User: What surface does this nanobody cover? Its target is a MazZ domain-containing dATP/dGTP diphosphohydrolase from Gammaproteobacteria.

Target sequence: MMREDTYPGLEADDFGGMTPIGNTIRDAWAFGLLPEGETCGGWTLRALQRVHEQVVAVWEDCEYDTARLPAEWRAAHERIHMAAIARALELGWKPEERELPPVPKPGGRD

Starting nanobody: EVQLVESGGGLVQAGGSLRLSCVASGISISGNFLAWYRQPPGNERDWVATIDDDDPNYADSVKGRFTVSRDNAKNTLYLQMNSLEPEDTATYYCWDLDDKIWGQGTLVTVSS

The two are predicted to dock like this:
């Protein structure tokens, strides 16, 4: 049995996980697929792909329309991602890739 | 009824061993992504091990001491725990990602 490359965990990922894998993990928290706070440190990339598939299934069930999410999942999603942005800013993350003012999003700011 | 039921917990002295079982009913665990988590008293639930098919992975704190395995014919996930330390004291839970269910937990207490 050979061990695959592993994810270093959200805290070790760029700016506390401002990455596609980090977004997947936080969505998984919001949707009850992982316990909130699970950083997936030491998990294989295959394991994270399994989590990603479940997260995508949730988004497909709601037709990528946040209004179709259960209200508690939508509220958790907003809270979780806002906290991630705040932490990332403390670590020096710069969202200047979006030089224009933020486009309004459902439930999102900053 | 779909459920996971853990068993095998108990009181053991440091250095001892226990084997936990997680028996699934109402679903098949074959092909599923399964995990063991533990919740120490007064703390958050921590990852212990995962198993994808027959490919196990472990948290650093248990590597070399714990072994996760499954027996698809018995529909059962196992955790063999050796060289137990007081820091291993926790309620141990099995979890099935594919079916999105937790077991009820089994308490392990390791005394010094």
């Amino acid at each position: 049995m050979m061990r695959e490359d592993t994810y270093p965990g959200l805290e070790a990922d760029d700016f506390g996980g401002m990455t596609p894998i980090g977004n997947t993990i936080r969505d998984a928290w919001a949707f009850g697929l992982l316990p909130e706070g699970e950083t997936c440190g030491g998990w294989t990339l295959r394991a994270l792909q399994r989590v990603h598939e479940q997260v995508v299934a949730v988004w497909e069930d709601c037709e990528y329309d946040t209004a179709r999410l259960p209200a508690e999942w939508r509220a958790a999603h907003e809270r979780i991602h806002m906290a991630a942005i705040a932490r990332a800013l403390e670590l020096g993350w710069k969202p200047e890739e979006r030089e224009l003012p933020p486009v309004p999003k459902p439930g999102g700011r900053d | 009824e779909v459920q996971l039921v853990e068993s095998g917990g108990g009181l053991v002295q440091a250095g001892g061993s226990l084997r936990l079982s997680c028996v699934a009913s109402g679903i098949s665990i074959s092909g599923n992504f399964l995990a063991w988590y533990r919740q120490p008293p007064g703390n958050e639930r921590d990852w212990v091990a995962t198993i994808d098919d027959d490919d196990p992975n472990y948290a650093d704190s248990v590597k070399g001491r714990f072994t996760v395995s499954r027996d698809n014919a018995k529909n059962t996930l196992y955790l063999q725990m050796n060289s137990l330390e007081p820091e291993d004291t926790a309620t141990y839970y099995c979890w099935d990602l594919d079916d999105k269910i937790w077991g009820q937990g089994t308490l392990v207490t390791v005394s010094s």

Model: It covers one face of a helix and the loops beside it. The target's helix presents Arg46, Ala47, Arg50, Val51 and Gln54, while the loops offer Leu33, Pro35, Glu38, Gly42 and Trp43. Numbering runs sequentially along each chain, without an antibody scheme. All structures and outcomes here are computed, and none reflects a measured affinity. Each variant is compared with the template, the best design up to that point.

User: What does F33L+D52S+D55E do?

Model: The binder's Phe33, in CDR1, rests on the target's Trp43, Ala47 and Arg50. In CDR2, Asp52 pairs with target Arg46 and Arg50, while Asp55 has no steady partner. The variant is predicted to bind far more weakly, with no reliable pose. Losing both a ring and salt bridges may explain this, but the replacements cannot be separated.

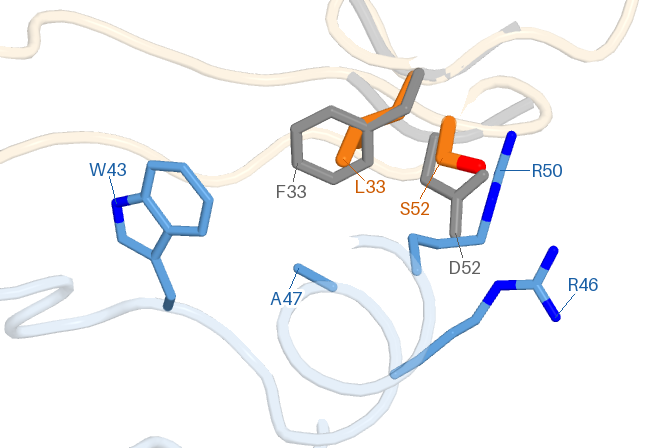
F33L and D52S are overlaid on the template's pose near target Trp43, Arg46, Ala47 and Arg50, with old side chains gray, new ones orange and target residues blue. Dashes in these pictures mark polar contacts in a single prediction; a bond that most other predictions lack is treated as absent in the text.

User: And D98E?

Model: Asp98, in the binder's CDR3, forms a salt bridge with target Arg50. The predicted effect is positive, and this becomes the template. Glu98 keeps the bridge, binder Asp55 gains one with target Arg46, and binder Trp95 hydrogen-bonds to the backbone of target Leu33. The longer side chain may let the nanobody settle more comfortably.

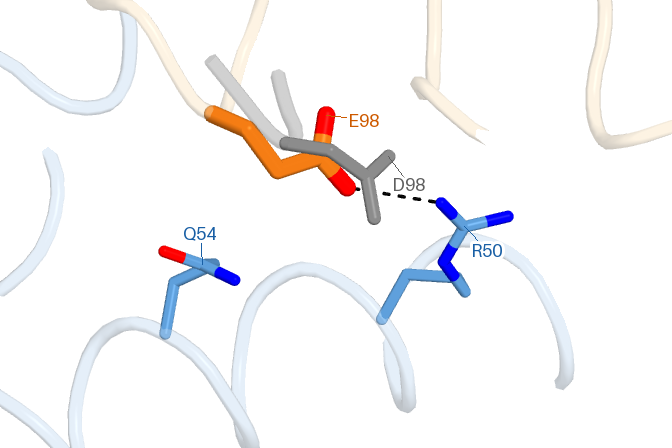
D98E is shown with target Arg50 and Gln54.

User: What about T50L+E98Q+K100R?

Model: Binder Thr50, in CDR2, touches target Trp43. Glu98 holds its bridge, and Lys100, in CDR3, lies against target Gly32 and Leu33. This variant is predicted to bind more tightly, so all three replacements enter the template.

Leu50 reaches target Ala47 as well as Trp43. Arg100 keeps lysine's contacts, adds target Trp73 and hydrogen-bonds to the backbone of target Phe31. Gln98 only grazes the helix, binder Asp52 loses target Arg46, and binder Leu97 loses target Arg50 and Val51. The added contacts plausibly outweigh these losses, though no single replacement can claim the gain.

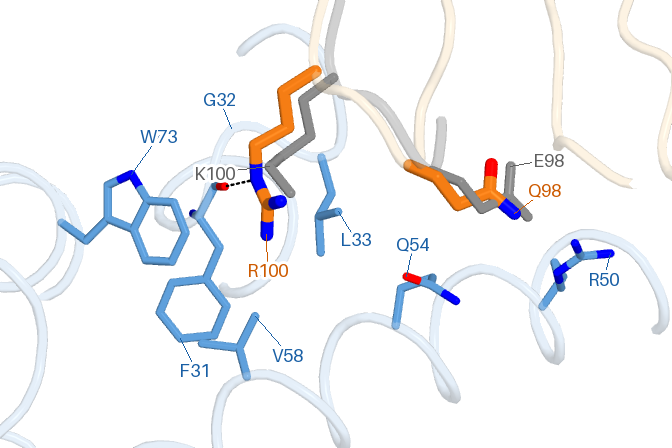
K100R and E98Q are shown with target Phe31, Gly32, Leu33, Arg50, Gln54 and Trp73.

User: How does N32E+F33M+D52E fare?

Model: Binder Asn32, in CDR1, brushes target Arg50, and Asp52 pairs with that arginine. Phe33 now covers target Trp43, Ala47, Arg50 and Val51. The predicted effect is strongly negative, and the model finds no dependable arrangement. Adding acid near an arginine seems insufficient, perhaps because shape matters too.

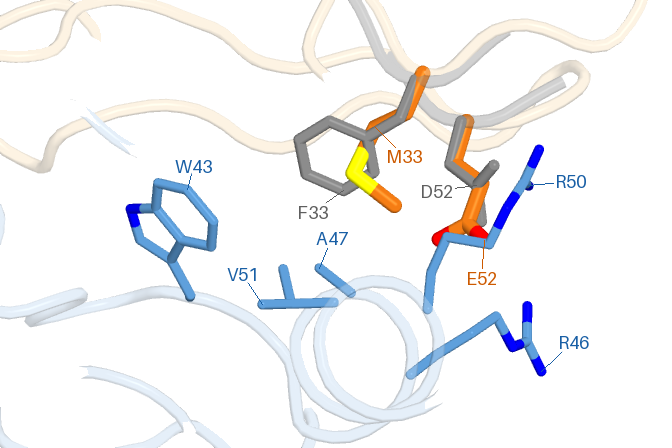
F33M and D52E are overlaid on the template's pose near target Trp43, Arg46, Ala47 and Arg50.

User: What happens with R100N?

Model: Binder Arg100 spans target Phe31, Gly32, Leu33 and Trp73. With asparagine, predicted binding is much weaker and the pose uncertain. It is probably too short to cover the patch that lysine and arginine both reach.

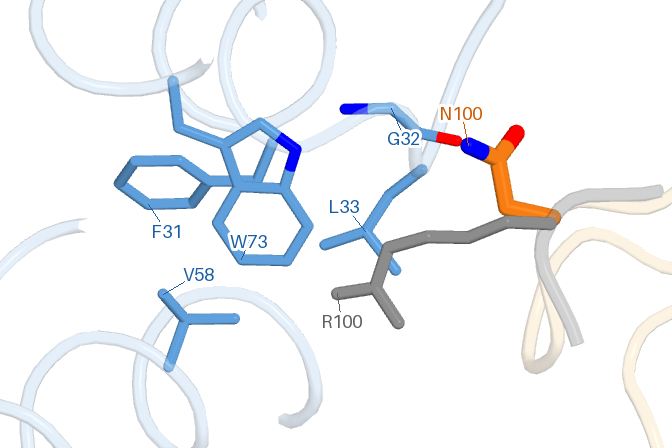
R100N is overlaid on the template's pose near target Phe31, Gly32, Leu33 and Trp73.

User: And F33Y?

Model: The binder's Phe33 ring sits among target Trp43, Ala47, Arg50 and Val51. Adding one hydroxyl has a large negative predicted effect, leaving no trustworthy pose. This largely nonpolar spot may lack room or a partner for it.

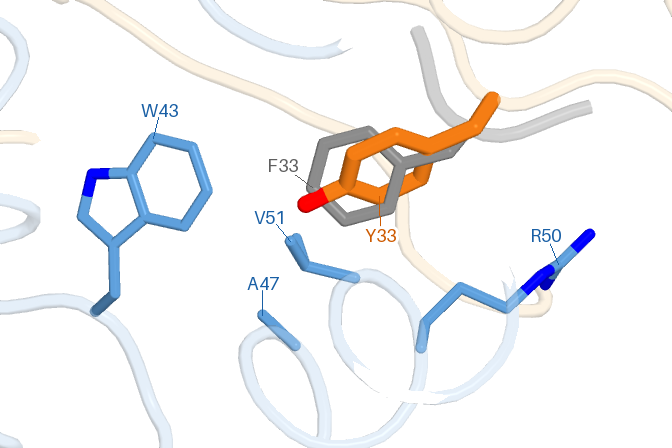
F33Y is overlaid on the template's pose near target Trp43, Ala47, Arg50 and Val51.

User: What does D52W+W95F+L97R do?

Model: Binder Asp52 pairs with target Arg50. In CDR3, Trp95 lies on target Leu33 and bonds to its backbone, while Leu97 touches target Leu33 and Gln54. The variant is expected to bind far more weakly and has no settled pose. It removes an acid and a hydrogen-bond donor and brings positive charge toward an arginine-bearing helix, any of which could hurt.

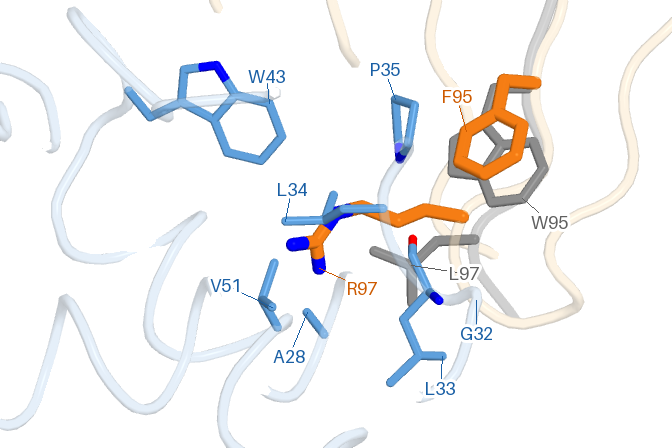
L97R and W95F are overlaid on the template's pose near target Leu33, Leu34, Pro35 and Val51.

User: How about L97P?

Model: Binder Leu97 fits against target Leu33 and Gln54. The predicted effect is sharply negative. Proline hardly reaches either, although binder Asp52 regains its bridge to target Arg46. Lost packing and a constrained CDR3 backbone are plausible causes.

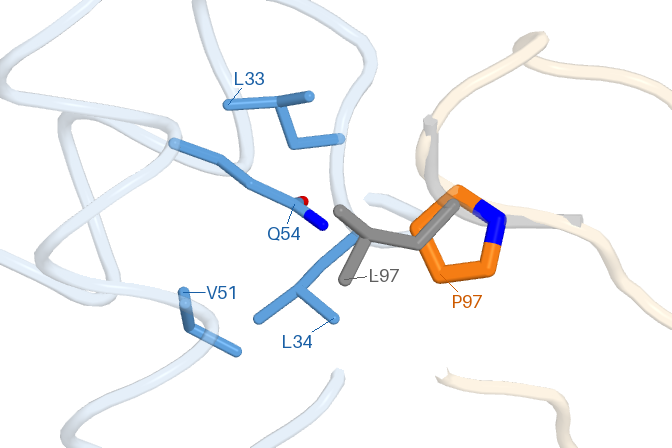
L97P is shown with target Leu33, Leu34, Val51 and Gln54.

User: And D55E?

Model: Binder Asp55 forms a salt bridge with target Arg46. Predicted binding is essentially unchanged, so the template stays. Glu55 keeps the bridge and binder Asp52 gains one to the same arginine, but Glu55 also approaches target Glu4. That repulsion may cancel any benefit.

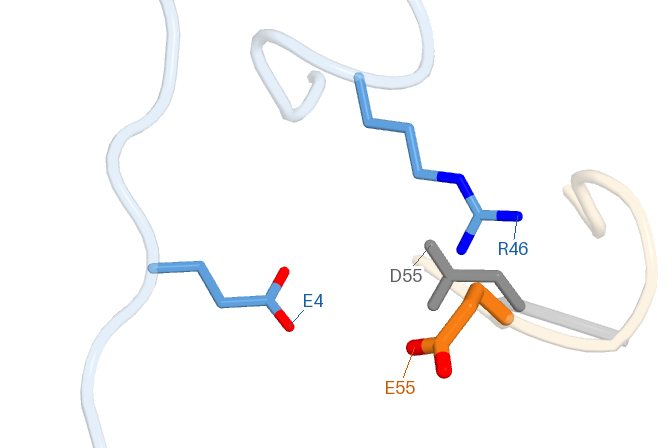
D55E is shown with target Glu4 and Arg46.

User: What about F33L+L50T+R100K?

Model: Binder Phe33 and Leu50 share target Trp43 and Ala47, while Arg100 bonds to the backbone of target Phe31. Much weaker binding is predicted, without a credible pose. Two earlier replacements are undone as the ring is removed, so the combined loss of contact may be too great.

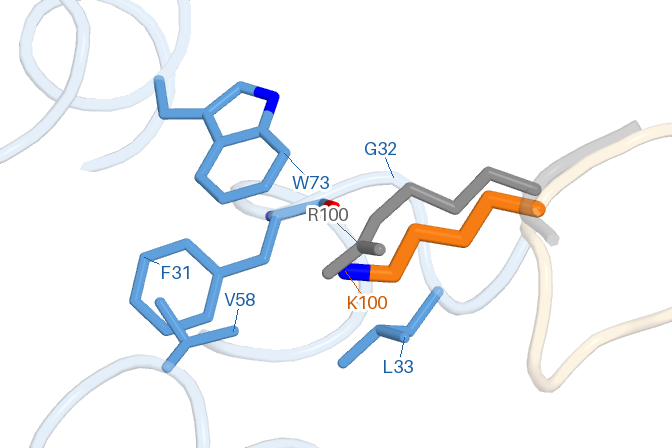
R100K is overlaid on the template's pose near target Phe31, Gly32, Leu33 and Trp73.

User: What does N57F do?

Model: Binder Asn57, in CDR2, hydrogen-bonds to the backbone of target Gly42 and touches Thr44. The predicted effect is large and negative. Phe57 retains only the Thr44 contact, while binder Phe33 loses target Val51 and binder Leu50 loses target Ala47. The bulky ring may push its neighbors off the helix.

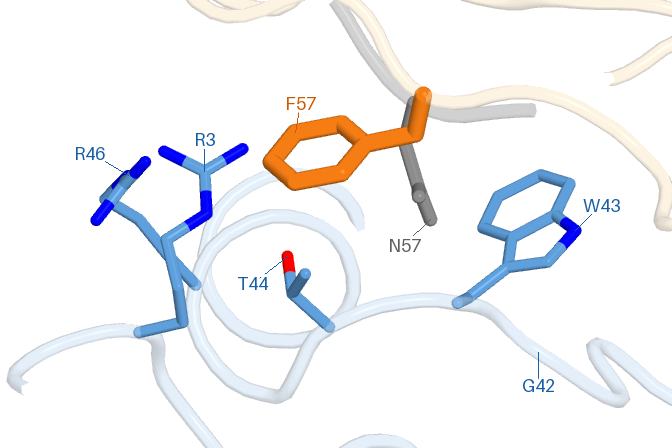
N57F is shown with target Gly42, Trp43, Thr44 and Arg46.

User: And F33Y+L50F+L97D?

Model: Binder Phe33 and Leu50 cover target Trp43 and Ala47, and Leu97 meets target Leu33 and Gln54. This variant is predicted to bind much more weakly, with its placement unresolved. F33Y does that alone, so little can be learned about the other two.

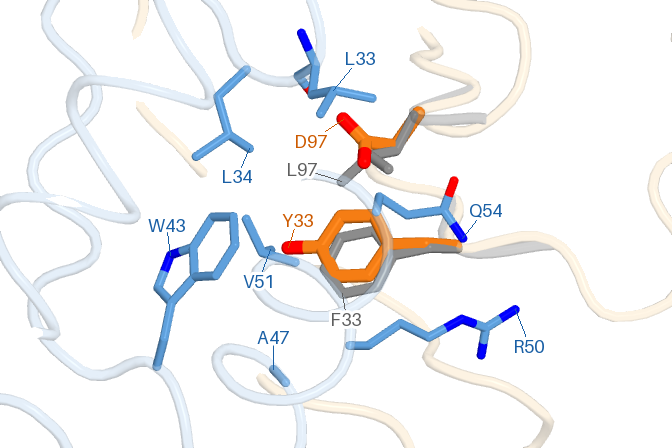
F33Y and L97D are overlaid on the template's pose near target Leu33, Trp43, Ala47, Arg50 and Gln54.

User: How does F33L+L50T+N57S fare?

Model: Binder Phe33 and Leu50 flank target Trp43, and Asn57 contacts target Gly42 and Thr44. Predicted binding falls steeply, and no clear pose emerges. Both variants pairing F33L with L50T behave this way, suggesting that shrinking both leaves the tryptophan poorly covered.

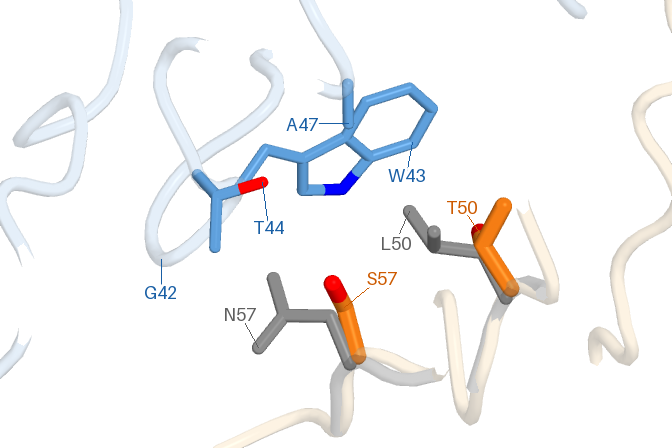
N57S and L50T are overlaid on the template's pose near target Gly42, Trp43, Thr44 and Ala47.

User: What about F33R+L50F+D55E?

Model: Binder Phe33 and Leu50 sit over target Trp43 and Ala47, and Asp55 pairs with target Arg46. The predicted effect is strongly negative, with no reliable pose. D55E is neutral alone, so suspicion falls on placing arginine beside target Arg50, or on crowding from Phe50.

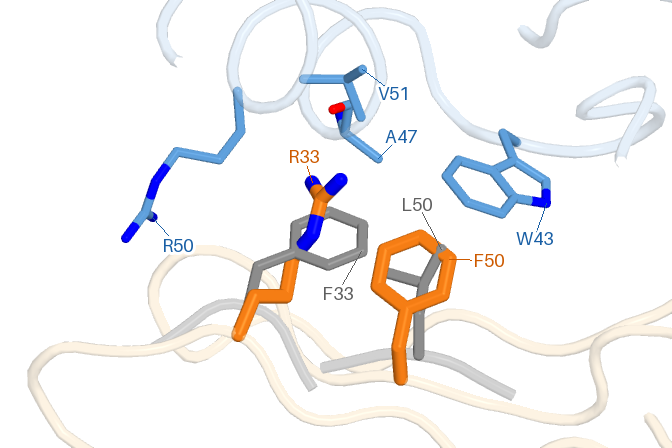
F33R and L50F are overlaid on the template's pose near target Trp43, Ala47, Arg50 and Val51.

User: And W95Q?

Model: Binder Trp95 both covers target Leu33 and bonds to its backbone. Glutamine is predicted to weaken binding greatly, and the model cannot place the nanobody with confidence. Glutamine can donate hydrogen bonds, so the broad, rigid ring probably matters.

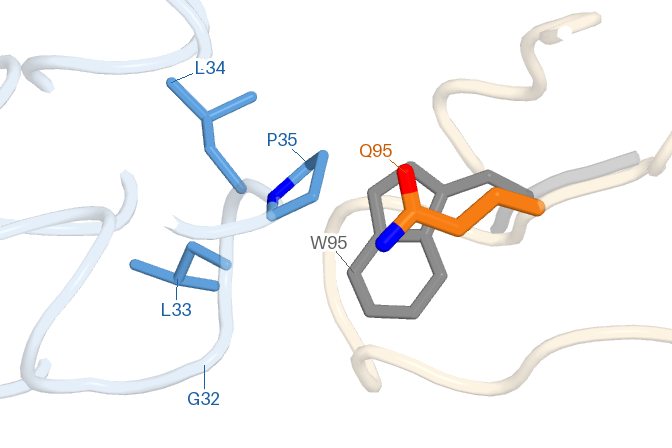
W95Q is overlaid on the template's pose near target Gly32, Leu33, Leu34 and Pro35.

User: What happens with L97F?

Model: Binder Leu97 lies between target Leu33 and Gln54. The variant is predicted to bind more weakly, though the drop is smaller than with proline. Phe97 trades both contacts for target Leu34, and binder Asp52 regains target Arg46. The ring apparently fits this space less well than a branched chain.

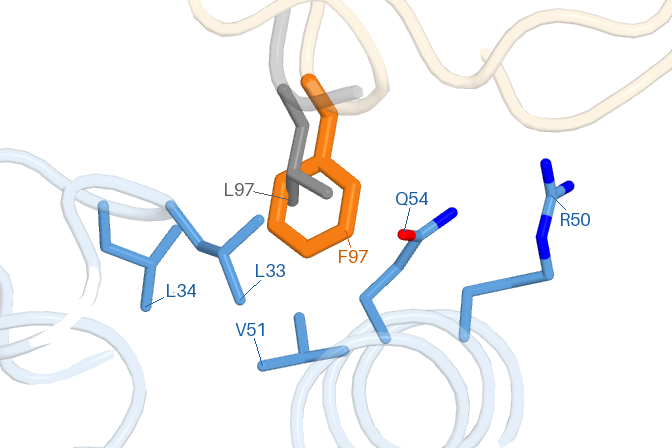
L97F is shown with target Leu33, Leu34, Val51 and Gln54.

User: How about D52S+D55G+L97D?

Model: Binder Asp52 and Asp55 pair with target Arg50 and Arg46 respectively, and Leu97 touches target Leu33 and Gln54. The predicted effect is heavily negative, and no convincing pose remains. Removing both bridges or putting charge against a leucine could each be responsible.

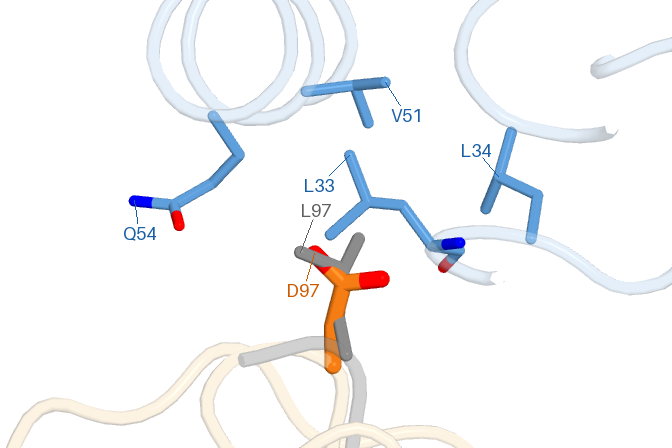
L97D is overlaid on the template's pose near target Leu33, Leu34, Val51 and Gln54.

User: And F33L+P56I+N57A?

Model: Binder Phe33 covers target Trp43, Ala47, Arg50 and Val51. In CDR2, Pro56 has no steady partner, and Asn57 contacts target Gly42 and Thr44. Tighter binding is predicted, making this the template.

Binder Leu33 keeps only target Ala47 and Arg50, while Ile56 and Ala57 just skim the target's loop. Binder Asp54 takes over the bridge to target Arg46 from Asp55, which now hydrogen-bonds to target Thr44. Removing proline may let CDR2 rearrange, although no variant isolates that. The bond to Gly42 is dispensable here, which supports bulk as the trouble with N57F.

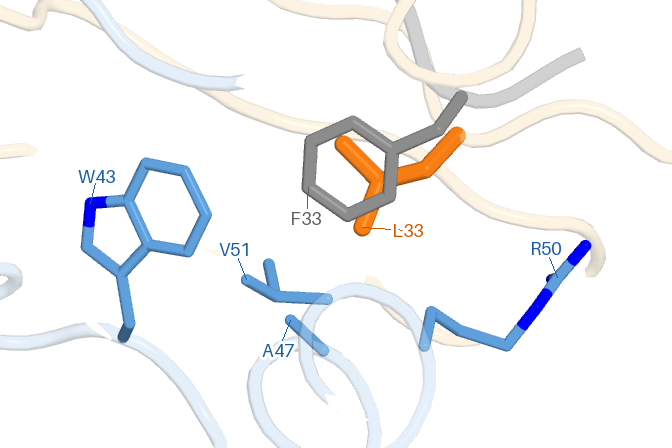
F33L is shown with target Trp43, Ala47, Arg50 and Val51.

User: Which design is best overall, and what does this target want?

Model: The best is F33L+T50L+P56I+N57A+D98Q+K100R, which has a confidently modelled interface and is predicted to bind far more tightly than the start.

Its sequence: EVQLVESGGGLVQAGGSLRLSCVASGISISGNLLAWYRQPPGNERDWVALIDDDDIAYADSVKGRFTVSRDNAKNTLYLQMNSLEPEDTATYYCWDLQDRIWGQGTLVTVSS

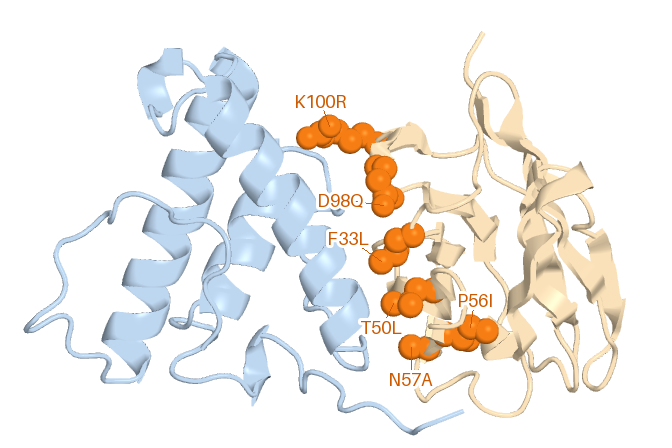
The whole complex shows the target in pale blue and the binder in pale orange, with side chains that differ from the start as orange spheres.

Around the target's Leu33, the predictions favor tryptophan at binder position 95, leucine at 97 and a long, basic side chain such as arginine at 100. Over the target's Trp43 and Ala47, they favor leucine at binder position 50, with phenylalanine at 33, or leucine when accompanied by P56I+N57A. The target's Arg50 and Arg46 are met by CDR2 acids, Asp52 and Asp54, while binder position 98 need not be charged. The binder's Gly31 backbone bonds to target Arg50, and its framework residues Tyr37, Trp47 and Trp102 rest on the target's loops, though none of these four is varied.

In the binder, the predictions argue against tyrosine at 33, a bulky ring at 57, glutamine at 95, proline or phenylalanine at 97, and a short side chain at 100. More tentatively, they discourage removing the acid at 52 or shrinking 33 and 50 together.